# Designing an antibody Fv against an Actinomycetes oxidoreductase

The target is an aryl-alcohol dehydrogenase-like predicted oxidoreductase from Actinomycetes.

Target sequence: MRTGKVRYLGVSNYGGWQLMKALAVSDAHNYQRFVSNQIYYSLESRDSEYDLIPASIDQGLGVMVWSPLAGGLLTGKYRRSEKAPEGTRRVDERWQEPPVRDPDRLYDTVEVLVGVAEGRGVSPAQVALAYLLRKPGVTSLVIGARKDDQLADNLGVADLTLNDEEFAALDKISRPELIYPYWHQAHFAVDRLGPGDHALLDQYVAA

Starting heavy (HC) and light (LC) chains, each numbered sequentially: VH: EVQLVESGGGLVQPGGSLRLSCAASGFTVRLRAIHWVRQAPGKGLEWVASIWNIVDVTSYADSVKGRFTISADTSKNTAYLQMNSLRAEDTAVYYCARFLPGGRMYWGQGTLVTVSS VL: DIQMTQSPSSLSASVGDRVTITCRASQSTNDPVAWYQQKPGKAPKLLIYSDSNLESGVPSRFSGSRSGTDFTLTISSLQPEDFATYYCQQNDPFLLTFGQGTKVEIK

All structures and outcomes here are computed by a predictive model, not measured.

## CDR-H2, CDR-H3 and the light-chain loops

Round 1. Is HC Trp52→Met/Pro101→Asn expected to keep, gain or lose binding?

Result: It is likely to lose much of its binding. In the starting design, HC Trp52 lies against target Val112, Gly115 and Val116, and HC Pro101 against target Glu118. The variant cannot be placed reliably. Losing a broad ring that covers a helix may be costly, but either mutation could be responsible.

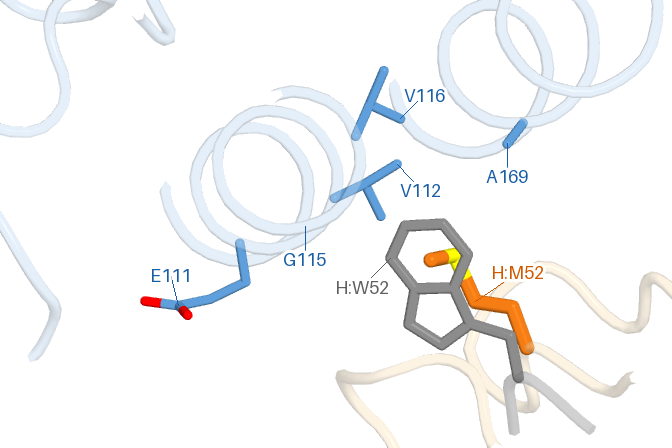
HC Trp52→Met near target Val112, Gly115 and Val116, with the old side chain gray, the new one orange and target residues blue. These views use one predicted model apiece and draw its polar contacts as dashes; the text goes by what most predictions agree on, which may be fewer bonds.

Round 2. Does LC Ser52→Thr raise, lower or preserve predicted binding?

Result: It preserves it. Neither residue makes lasting contact with the target, so the extra methyl group probably has nothing to act on. The starting design remains the current lead.

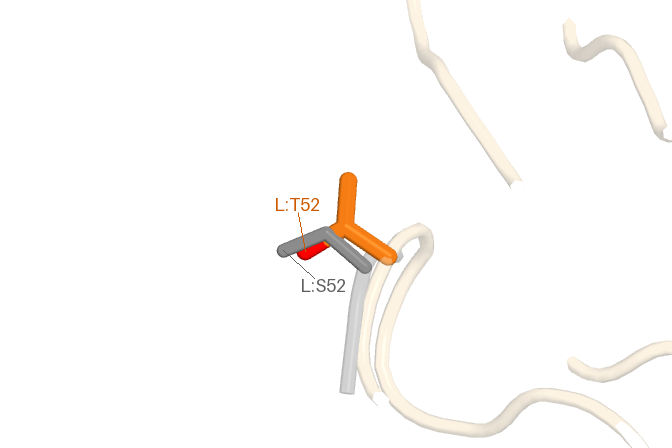
LC Ser52→Thr, with no target residue close enough to draw.

Round 3. Compared with the current lead, does LC Asp92→Asn improve modelled binding?

Result: Yes, it improves, and this becomes the current lead. LC Asp92 holds a negative charge near target Glu165, whereas the neutral, similarly sized Asn just grazes target Asn163 and Glu165. Relief of charge repulsion is the likely reason. Nearby, LC Asp31 gains a hydrogen bond to target Asn163, while LC Asn30 loses one to the backbone of target Asp159.

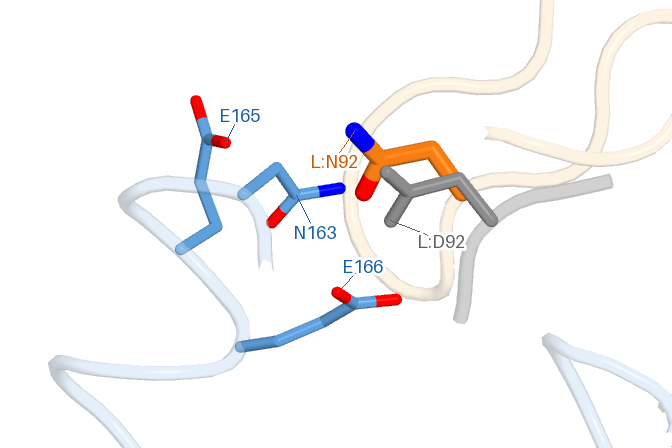
LC Asp92→Asn beside target Asn163, Glu165 and Glu166.

Round 4. Which way does predicted binding move with LC Asp31→Leu/Ser52→Thr?

Result: Upward, and both mutations are carried forward. LC Asp31 has a salt bridge to target Arg120 and a hydrogen bond to target Asn163, but also sits near the like charge of target Glu166. Leu gives up all of this and only brushes target Gly119. LC Thr52 still has no steady contact and made no real difference alone, which points to Leu31. Removing an acid from this acidic neighborhood may outweigh the lost bonds.

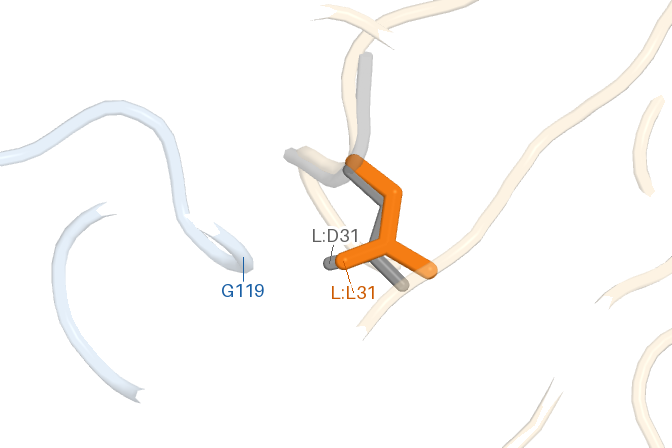
LC Asp31→Leu near target Gly119, with the old binder laid onto the new pose.

## The surface around target Ala169

Round 5. Should HC Val55→Met keep, gain or lose binding in the model?

Result: A large loss is predicted, and the mutation is dropped. HC Val55 rests on target Val112 and Ala169, with a backbone hydrogen bond to target Lys172. Met keeps these contacts and also presses on target Lys172 and Ile173, while HC Asp56 loses its salt bridge to that lysine. The contacts do not clearly explain so large a fall, though the site may suit a short, branched side chain.

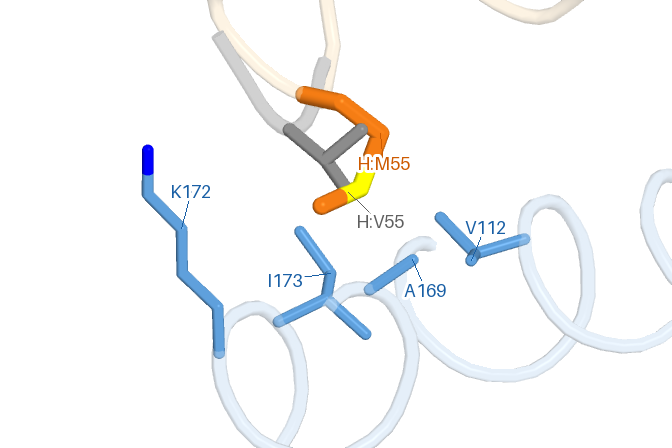
HC Val55→Met among target Val112, Ala169, Lys172 and Ile173.

Round 6. Does HC Val55→Trp/LC Phe94→Arg raise, lower or preserve expected binding?

Result: It lowers it sharply, so the current lead stays. HC Val55 and LC Phe94 both touch target Ala169, and the Phe ring also covers target Glu165 and Glu166. Arg might seem a natural partner for those acids, yet no dependable pose emerges. Crowding by Trp, loss of the Phe ring, or both could be the cause.

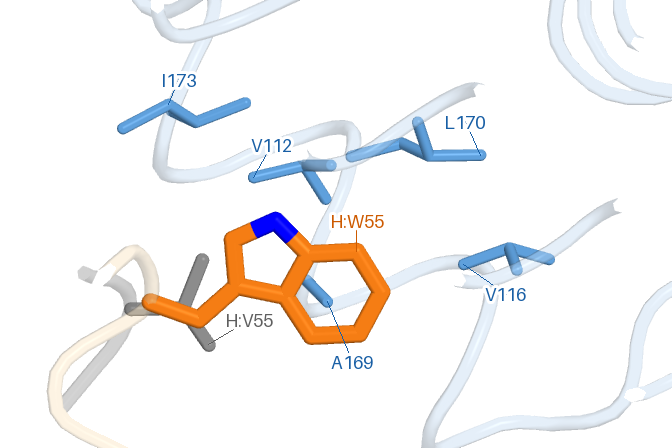
HC Val55→Trp, laid onto the earlier pose, near target Val112, Val116, Ala169, Leu170 and Ile173.

Round 7. Is LC Asn30→Met/Phe94→Gly predicted to bind better than the current lead?

Result: No, predicted binding declines steeply, and neither mutation is kept. LC Asn30 only skims target Arg120, while LC Phe94 spans target Glu165, Glu166 and Ala169. The variant's position on the target is uncertain. Gly leaves no side chain to cover that patch, making it the likelier cause, though it is not tested alone.

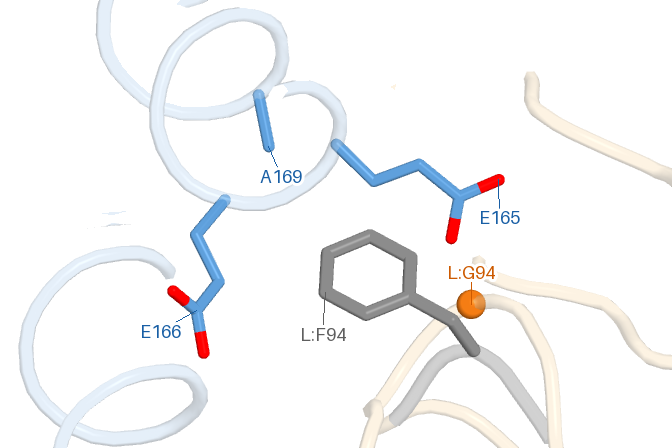
LC Phe94→Gly near target Glu165, Glu166 and Ala169.

Round 8. In which direction does HC Pro101→Glu/LC Phe94→Thr shift modelled binding?

Result: Downward, and the current lead is unchanged. HC Pro101 sits against target Glu118, which the like-charged Glu hardly reaches. LC Thr94 retains only target Glu165 from the Phe patch. The binder shifts, and HC Trp52 slips off target Val112 and Gly115. Repulsion and reduced packing are both plausible, and cannot be separated here.

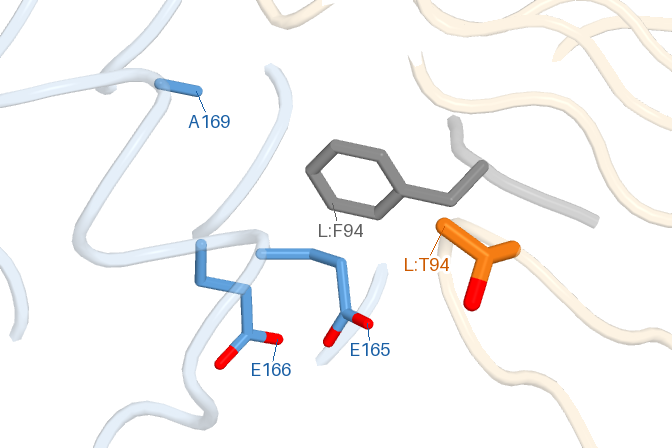
LC Phe94→Thr near target Glu165, Glu166 and Ala169.

## The stretch from target Glu111 to Gly121

Round 9. Is HC Asn53→Arg/LC Pro93→Val expected to keep, gain or lose binding?

Result: It is likely to gain binding, and becomes the current lead. HC position 53 has no stable contact before or after, and LC Val93 touches target Gly115 more lightly than Pro does. Elsewhere, HC Arg32 gains a salt bridge and a hydrogen bond with target Glu111 and packs against target Val114, while HC Val55 and Asp56 lose their bonds to target Lys172. The benefit may be indirect, through loop shape or added positive charge near an acidic surface, and neither mutation can be credited alone.

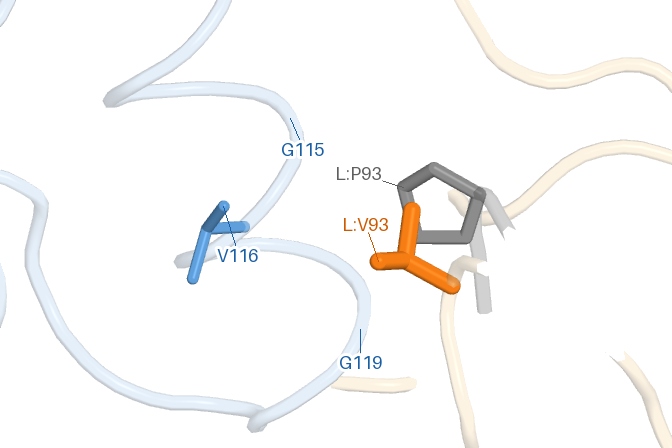
LC Pro93→Val near target Gly115, Val116 and Gly119.

Round 10. Does HC Leu100→Lys raise, lower or preserve predicted binding?

Result: It preserves it, and the current lead keeps Leu. Both side chains make only glancing contact with target Glu118, and Lys forms no salt bridge. An opposite charge nearby seems to offer little without a direct pairing.

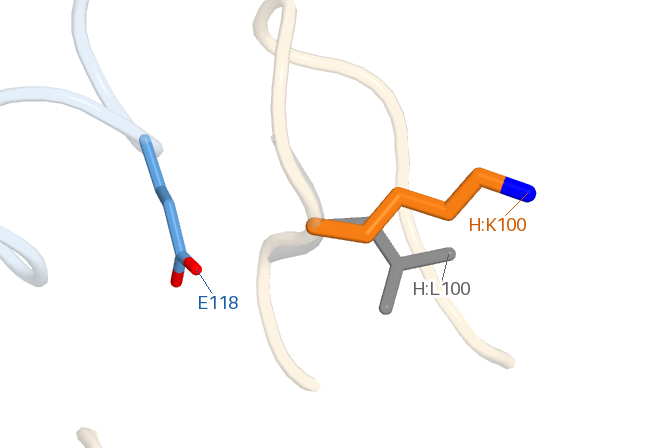
HC Leu100→Lys beside target Glu118.

Round 11. Does LC Ser50→Ile/Val93→Leu improve on the current lead's computed binding?

Result: No, it is on a par, and the pair is not adopted. LC Ile50 settles against target Gly121, which Ser only brushes, and LC Leu93 trades a faint contact with target Gly115 for packing on target Val116. The heavy-chain bonds to target Lys172 also return. These added contacts bring no clear predicted benefit.

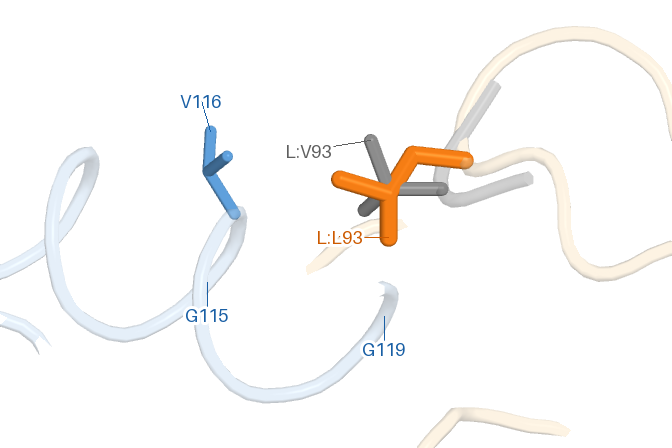
LC Val93→Leu near target Gly115, Val116 and Gly119.

Round 12. Which way does expected binding go with HC Phe99→Asp/LC Leu31→His?

Result: Far downward, and both mutations are discarded. HC Phe99 covers target Glu118 and Gly119, whereas Asp scarcely touches the glutamate. LC His31 keeps the packing that Leu now has on target Arg120 and adds hydrogen bonds to target Arg120 and Glu166. However, LC Asn30 and Asn91 lose their hydrogen bonds to target Arg120 and Gly119, respectively. Replacing a ring with an acid beside another acid is a plausible cause, though His may contribute.

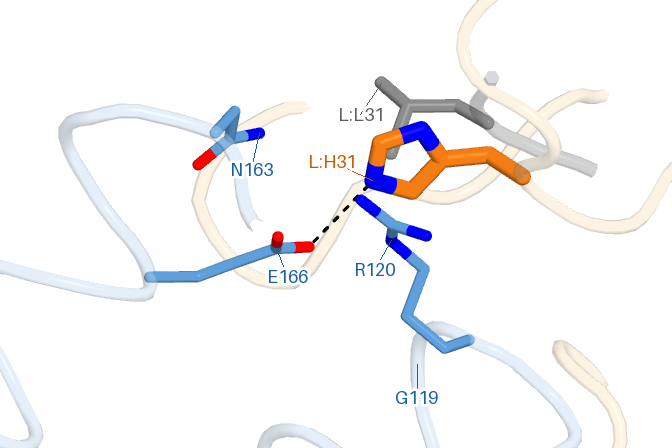
LC Leu31→His near target Gly119, Arg120, Asn163 and Glu166.

Round 13. Should HC Gly103→Tyr keep, gain or lose binding in the model?

Result: It is likely to lose binding, so Gly stays. The backbone of HC Gly103 hydrogen-bonds to the backbone of target Glu118. Tyr packs against target Arg120 and Gly121 but lacks that bond. Glycine's small size and flexibility probably allow the close approach it needs.

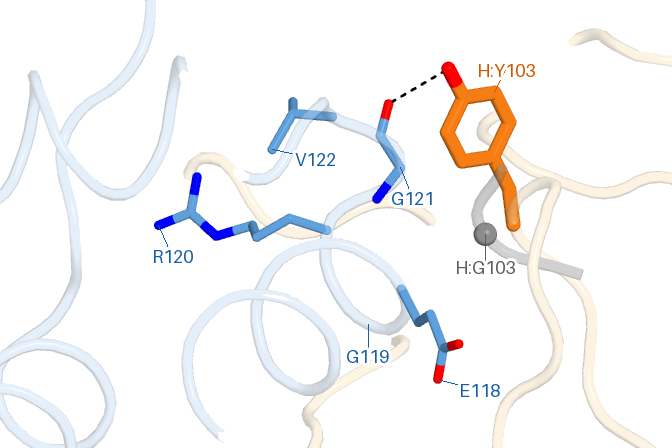
HC Gly103→Tyr near target Glu118, Gly119, Arg120 and Gly121.

Round 14. Does HC Arg32→Phe raise, lower or preserve predicted binding?

Result: It lowers it greatly, and Arg is retained. HC Arg32 forms salt bridges with target Glu111 and Glu118, hydrogen-bonds to the Glu111 backbone, and lies along target Val114 and Gly115. Phe makes only faint contacts. It removes a like charge near target Arg79, but that evidently cannot offset losing these interactions.

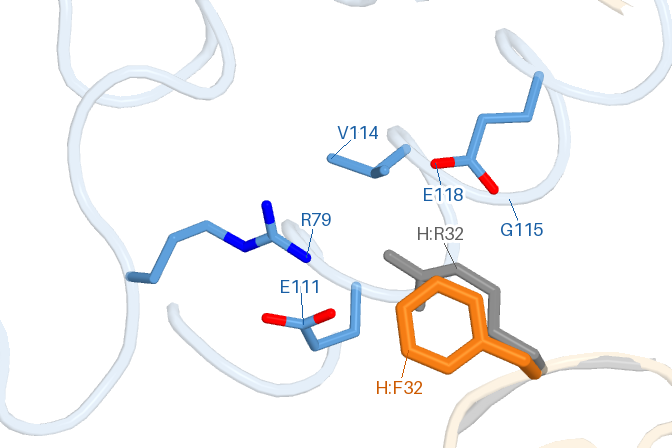
HC Arg32→Phe near target Arg79, Glu111, Val114, Gly115 and Glu118.

## The whole interface

The best design comes from round 9 and carries HC Asn53→Arg and LC Asp31→Leu/Ser52→Thr/Asp92→Asn/Pro93→Val. Its interface is confidently modelled, and its predicted binding is far better than the starting design's.

Final sequences: VH: EVQLVESGGGLVQPGGSLRLSCAASGFTVRLRAIHWVRQAPGKGLEWVASIWRIVDVTSYADSVKGRFTISADTSKNTAYLQMNSLRAEDTAVYYCARFLPGGRMYWGQGTLVTVSS VL: DIQMTQSPSSLSASVGDRVTITCRASQSTNLPVAWYQQKPGKAPKLLIYSDTNLESGVPSRFSGSRSGTDFTLTISSLQPEDFATYYCQQNNVFLLTFGQGTKVEIK

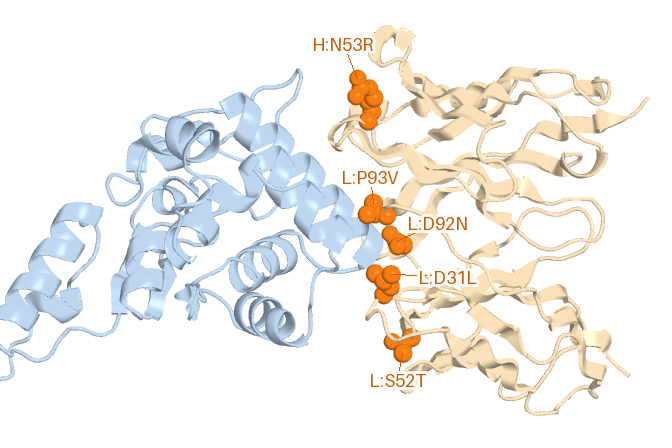
The final complex, with the target pale blue, the binder pale orange and side chains that differ from the start as orange spheres.

What does this target want from a binder?

The predictions favor basic side chains that pair directly with the target's helical acids. HC Arg32 bridges target Glu111 and Glu118 and is the best-supported example. HC Arg30 and Arg98 pair with target Asp108 and Glu118, respectively, though neither is tested. Single mutations also support compact Val at HC 55, against target Val112 and Ala169, and Gly at HC 103 for its backbone bond.

The predictions also favor keeping the rings of HC Trp52 over target Val112 to Val116, HC Phe99 and Pro101 at target Glu118, and LC Phe94 over target Glu165 and Glu166. That evidence comes only from paired mutations.

Near target Glu165 and Glu166, neutral residues such as LC Asn92 and Leu31 fare better than Asp. The main things to avoid are acids facing the target's acids, added bulk at HC 55 or 103, and the assumption that more contacts mean stronger predicted binding.